Antibody Fv variants against a Lactobacillales antitoxin

The target is an antitoxin from Lactobacillales, possibly a single domain of it: MLKSQYGIFKYPDGDIRLSIKFLDENYQTLGEFFIIEVNTFYPHIYKELEAVVTGQKEESDFGGNMLNIDIGKEETEVYYQMDDESLGEPCFISTDELYKLVLEWKEMEEKMHRGEDIFPVILED

The starting Fv, with its heavy chain (HC) and light chain (LC) each numbered sequentially: VH: QVQLVQSGAEVKKPGASVKVSCKASGYTFTDYVMHWVRQAPGQGLEWMGYIFSFLRILKYNEKFRGKATMTSDTSASTAYMELSSLRSDDTAVYYCARSNPFGFSMDYWGQGTTVTVSS VL: DIVMTQSPSTLSASVGDRVTITCKASQDDYDALAWYQQKPGKAPKLLISDWNKLQSGVPSRFSGSGSGTEFTLTISSLQPDDFATYFCQQARSAPQTFGQGTKLEIK

Computed backbone of the complex, before any changes:
Amino acid sequence: MLKSQYGIFKYPDGDIRLSIKFLDENYQTLGEFFIIEVNTFYPHIYKELEAVVTGQKEESDFGGNMLNIDIGKEETEVYYQMDDESLGEPCFISTDELYKLVLEWKEMEEKMHRGEDIFPVILED
Amino acid sequence: QVQLVQSGAEVKKPGASVKVSCKASGYTFTDYVMHWVRQAPGQGLEWMGYIFSFLRILKYNEKFRGKATMTSDTSASTAYMELSSLRSDDTAVYYCARSNPFGFSMDYWGQGTTVTVSS
Amino acid sequence: DIVMTQSPSTLSASVGDRVTITCKASQDDYDALAWYQQKPGKAPKLLISDWNKLQSGVPSRFSGSGSGTEFTLTISSLQPDDFATYFCQQARSAPQTFGQGTKLEIK
Repeated sequence: MLKSQYGIFKYPDGDIRLSIKFLDENYQTLGEFFIIEVNTFYPHIYKELEAVVTGQKEESDFGGNMLNIDIGKEETEVYYQMDDESLGEPCFISTDELYKLVLEWKEMEEKMHRGEDIFPVILED
Repeated sequence: QVQLVQSGAEVKKPGASVKVSCKASGYTFTDYVMHWVRQAPGQGLEWMGYIFSFLRILKYNEKFRGKATMTSDTSASTAYMELSSLRSDDTAVYYCARSNPFGFSMDYWGQGTTVTVSS
Repeated sequence: DIVMTQSPSTLSASVGDRVTITCKASQDDYDALAWYQQKPGKAPKLLISDWNKLQSGVPSRFSGSGSGTEFTLTISSLQPDDFATYFCQQARSAPQTFGQGTKLEIK
């Protein structure tokens, strides 16, 4: 199980967004996938993950604004869309673990919007 | 107040290069995505690519790969786009435009930089 | 690439008229659709993001509707300031693409 720390990022227009940092630095790309793509496209990402986890599809994928996932039965690859080699490495995670993390993310996001304390919280701002 | 100020108009001969700047103010430069969009005379809008300086993500429209080079200087809150090997059909207004990383609708635009390539 | 097709290309109308401009995407854009207004010699101005989210300072006579692959910009009662060119844009995937534009002219 990946260890993570949730946080809250506030934009000047009053918009608030859940953030996450994985303690294992090899999972930085996964953290950015949550911050950018799950924040934006949760219903679509959830649907594709659920389809593979429940056996409705053998595999799937989703391309967001900046990152892609390629969803296999056992393992999902998370990587940036860019063509430049200078950025972060692809990240691999079990598809079941990713599905559980996406469900946990949504639960924490709902707590945040209700004003509940998402303790323990270690903020990076 | 969010503001994007671009460098002034350029007149170039075919084969030359031009570097357009876009200085941002009124917001944290690295929290937002900077796009470049061109508009040839009397034509519609063409997206050229973006740079997201926080993550150092850079994406080109394949049509402009090799023609355009996008960079940024985060300490100066400035984005740059260089066009190489200019041809007459590169004549256009070039805009920088901002979006957040969660949606690529562009809420603030620079005033545009007219690049004219004449033989 | 997602191709954005606007109709009509040109629209003539009078002050007070209700007008609609249609934008069709070649693929589902997950409602990541924006509308821009552009006046001659000026940069585009964002009117609507996320298919129906009116931007701050944009008059309430502008509205967006649609889903999936078909989207509509409606101006409920034209004002003189509304005569301009309008563009839709899909914000779903790279390359980001714009419709060819709709020029709204005074009749």

All structures and binding changes here are computed predictions, and none has been checked by experiment.

The first mutant changes HC Y to A at position 50, F to V at 52 and F to M at 104, and is predicted to diminish binding greatly relative to the start. All three original rings rest against target M66, and HC F104 also meets target N65. The mutant cannot be placed reliably, which suggests that the methionine needs its aromatic surroundings.

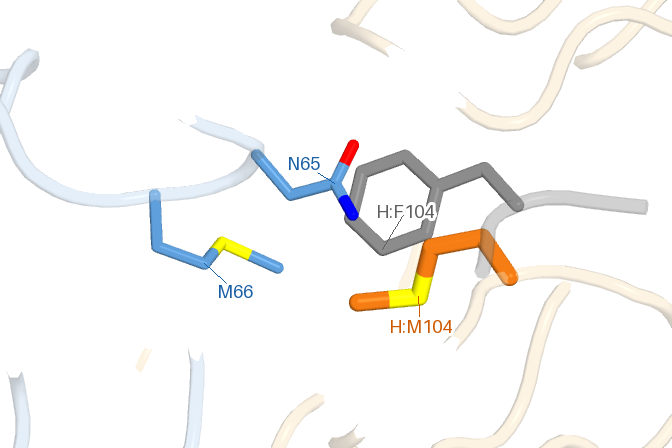
HC F to M at 104 beside target N65 and M66, with the old side chain gray, the new one orange and target residues blue. Throughout, dashed lines are the polar contacts of just the one model drawn; some don't hold up in repeat predictions, and the text doesn't count them.

Changing HC F to R at position 54 and L to T at 58 is strongly favored over the start by the calculation. HC F54 has no consistent partner, whereas arginine forms a salt bridge with target E32. HC L58 grazes target M82, D83 and D84, while threonine grazes only M82. The new charge pair plausibly outweighs a salt bridge lost between HC R65 and target D83, though neither replacement is tested alone. This becomes the current lead.

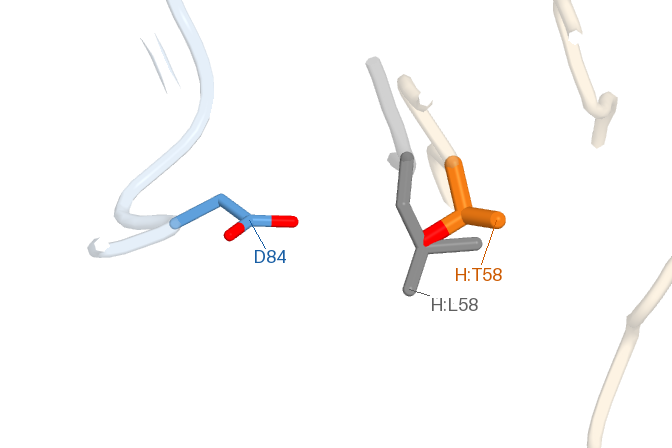
HC L to T at 58, near target D84.

On that lead, HC R to P at position 54 with F to Y at 102 is computed to be very unfavorable. The tyrosine keeps most of the phenylalanine's packing and hydrogen bonds to target Y11, but HC Y32 loses its contact with that residue. Proline gives up the salt bridge to target E32 and may distort the loop, making it the likelier cause.

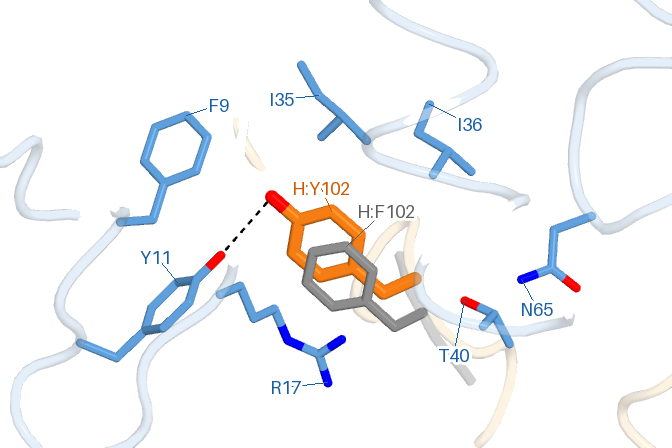
HC F to Y at 102, among target residues including Y11, R17, I36 and T40.

The calculation heavily disfavors HC Y to F at position 32, V to T at 33 and F to H at 104. In the lead, HC Y32 lies against target Y11, HC V33 brushes target M66, and HC F104 covers target N65 and M66. No dependable complex emerges, perhaps because threonine and histidine bring polarity next to the greasy methionine.

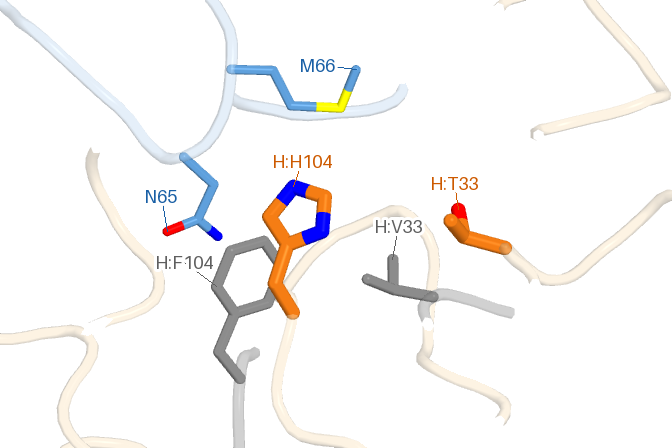
HC F to H at 104 and V to T at 33, with target N65 and M66.

HC Y to K at position 50, F to L at 52 and L to V at 55 are together predicted to diminish binding sharply. Two rings on target M66 give way to a charged chain and a smaller aliphatic one, and the leucine against target E32 is shortened. Poorer packing is a reasonable guess, but the modelled arrangement is too uncertain to show it.

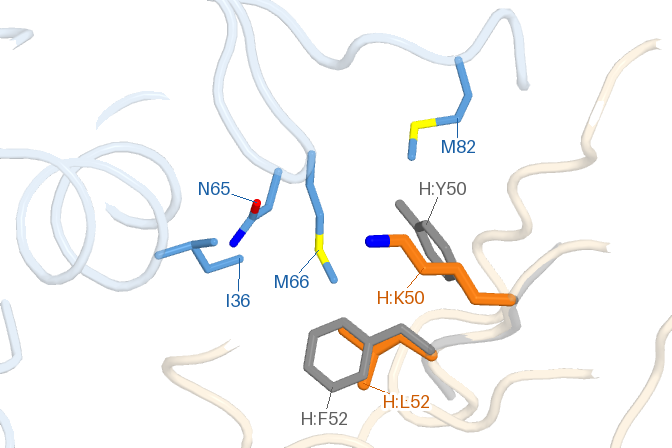
HC Y to K at 50 and F to L at 52, overlaid on the lead's pose with target I36, N65, M66 and M82.

A mutant with HC V to W at position 33, F to N at 102 and F to Q at 104 is computed to be highly unfavorable. HC F102 normally nestles among target Y11, R17, I36 and N39. Amides probably cannot replace the broad nonpolar faces of the two rings, and tryptophan may crowd target M66. No trustworthy binding mode is found.

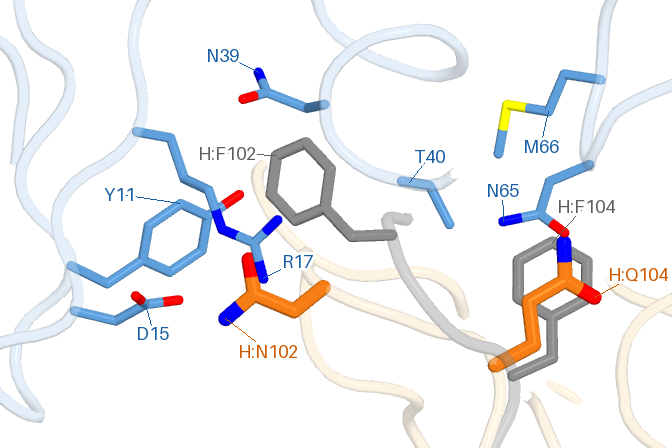
HC F to N at 102 and F to Q at 104, overlaid on the lead's pose near target Y11, R17, N65 and M66.

Pairing HC F to T at position 52 with R to H at 54 is strongly disfavored by the calculation. Threonine removes a ring from target M66, and histidine, shorter and mostly neutral, is a poor substitute for arginine opposite target E32. Either could matter, and the mutant's placement is unresolved.

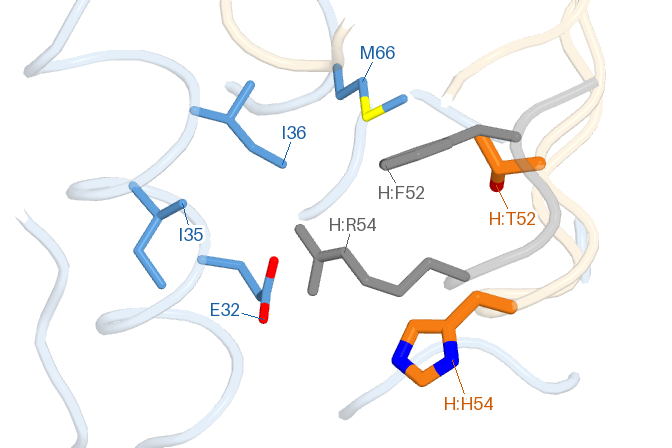
HC R to H at 54 and F to T at 52, with target E32, I35, I36 and M66.

HC V to T at position 33 plus F to L at 102 is predicted to diminish binding by a wide margin. Leucine is hydrophobic but lacks the flat face that lies against target Y11 and R17, while threonine adds a hydroxyl near target M66. Without a reliable structure, both explanations remain inferences.

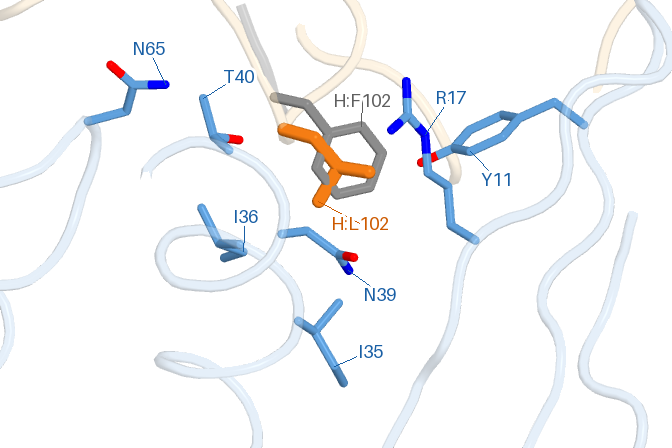
HC F to L at 102, surrounded by target residues including Y11, R17, I36 and N39.

HC N to T at position 100 with LC W to Y at position 51 is predicted to boost binding. Neither position holds a lasting contact with the target before or after, so the contacts do not explain the gain. Both replacements join the current lead.

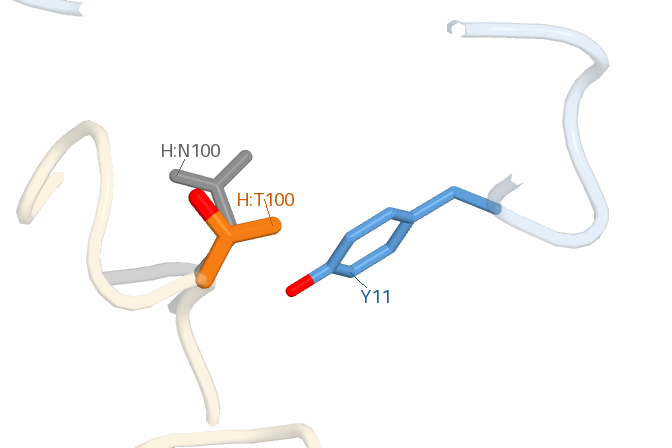
HC N to T at 100, with target Y11.

The combination of HC D to N at position 31, HC R to K at 54 and LC N to D at 52 is computed to be unfavorable. HC N31 stays on target F9 but trades a backbone hydrogen bond to Y11 for a hydrogen bond to target D125, which HC T28 also reaches. LC position 52 remains out of contact. Lysine keeps the positive charge yet loses the bridge to target E32, hinting that arginine's reach and shape matter. HC E62 also approaches the like-charged target D83.

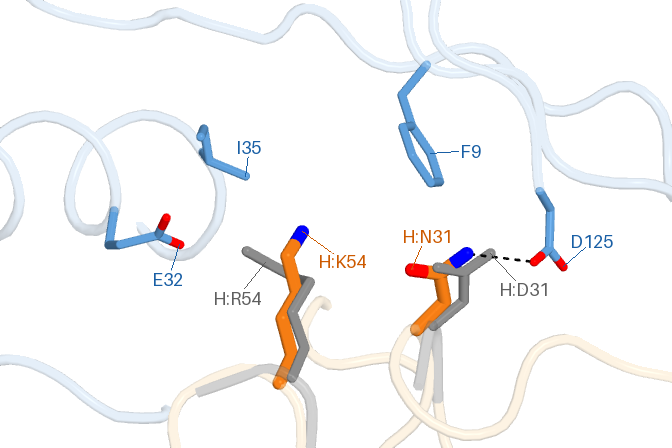
HC D to N at 31 and R to K at 54, with target F9, E32, I35 and D125.

HC Y to N at position 32 with F to Y at 104 is heavily disfavored by the calculation. The new tyrosine keeps its packing and adds a hydrogen bond to the backbone of target N65, but asparagine only skims target Y11, and LC R92 moves from target F62 to F41. The added bonding apparently cannot offset the disturbed packing.

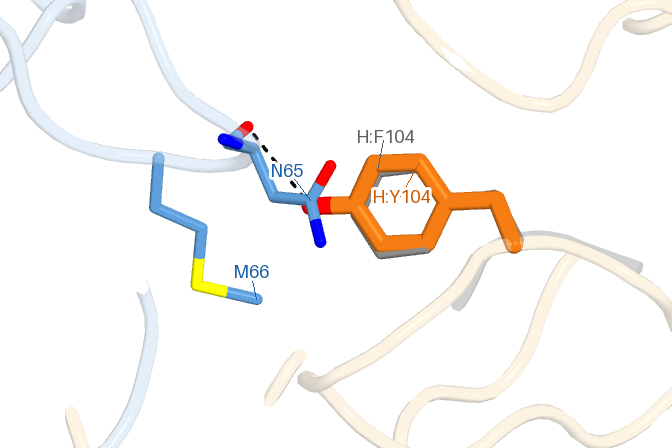
HC F to Y at 104, next to target N65 and M66.

HC F to Y at position 102, LC D to I at 29 and LC Y to F at 30 are together computed to be favorable. HC Y102 retains target Y11, R17, I36 and N39 and the backbone hydrogen bond to T40, losing only I35. LC F30 sits on target F41, H44 and F62 as the tyrosine does, and LC position 29 has no stable partner either way. The contacts offer no clear cause, but tyrosine seems acceptable at HC 102, pointing further to proline in their earlier pairing. All three replacements enter the current lead.

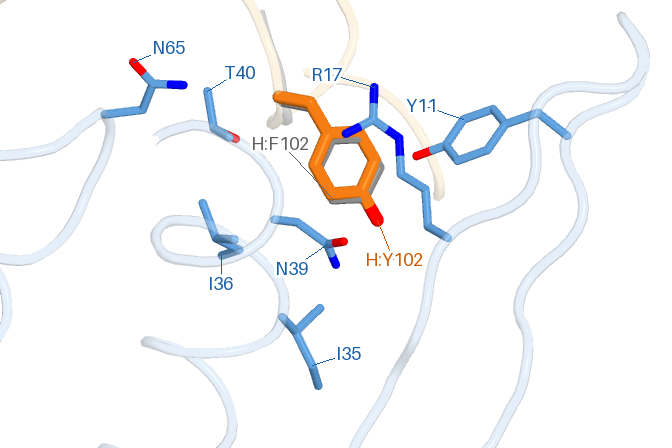
HC F to Y at 102, with neighbors including target Y11, R17, I36 and N39.

HC D to K at position 31, HC F to Y at 104 and LC F to T at 30 are predicted to diminish binding substantially. The Fv shifts, with HC position 31 leaving target F9 and Y11 for T40 and N65. HC Y104 loses target M66, LC T30 lets go of the aromatic patch, and the salt bridge to target E32 breaks. The charge reversal, the added hydroxyl or the missing ring could each contribute.

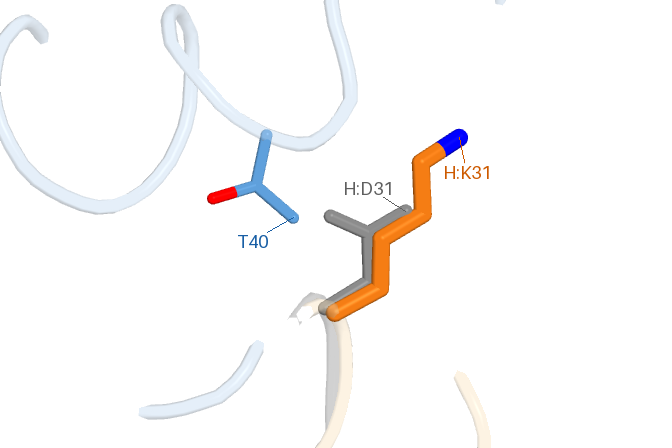
HC D to K at 31 near target T40, with the old binder overlaid on the new pose.

The calculation strongly disfavors HC Y to V at position 32, HC F to Y at 104 and LC F to M at 30. The Fv docks differently: HC V32 leaves target Y11 and merely brushes N65, HC Y104 only grazes target Q81, and LC M30 has no consistent contact. Removing rings from two separate patches may leave too little to hold the original orientation.

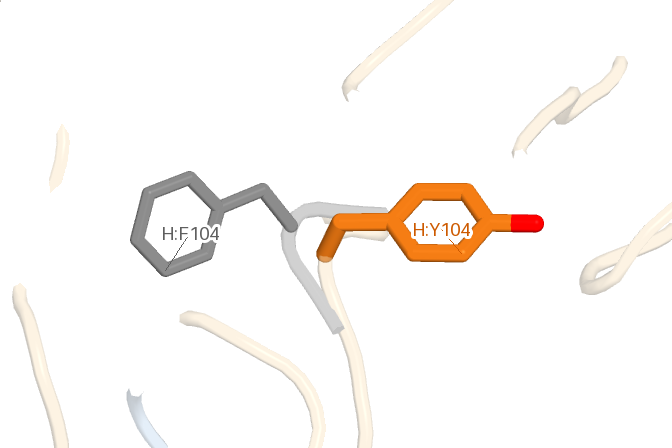
HC F to Y at 104, with the old binder overlaid on the new pose and no target residue near enough to draw.

The best design overall carries HC R54, T58, T100 and Y102 with LC I29, F30 and Y51, and is predicted to bind far better than the start: VH: QVQLVQSGAEVKKPGASVKVSCKASGYTFTDYVMHWVRQAPGQGLEWMGYIFSRLRITKYNEKFRGKATMTSDTSASTAYMELSSLRSDDTAVYYCARSTPYGFSMDYWGQGTTVTVSS VL: DIVMTQSPSTLSASVGDRVTITCKASQDIFDALAWYQQKPGKAPKLLISDYNKLQSGVPSRFSGSGSGTEFTLTISSLQPDDFATYFCQQARSAPQTFGQGTKLEIK

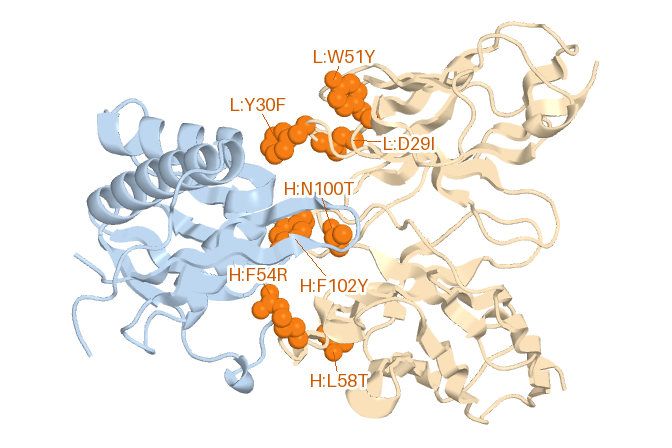
The final complex, with the target pale blue, the binder pale orange and side chains that differ from the start as orange spheres.

For this target, the predictions favor aromatic side chains on three patches: HC Y50, F52 and F104 around target M66; HC Y32 on target Y11, with F or Y at HC 102 reaching Y11, R17 and I36; and F or Y at LC 30 against target F41, H44 and F62. They also favor arginine at HC 54, opposite target E32. The final model further keeps HC D31 on target F9, HC I57 on target Y80, M82 and L87, and LC R92 on target F62 and G63.

The calculations argue against swapping those rings for smaller or polar side chains, and against proline, histidine or even lysine at HC 54. Every mutant that alters HC F104 is disfavored, including those with tyrosine. Because the replacements always come in groups, these preferences are inferred from the pattern across mutants.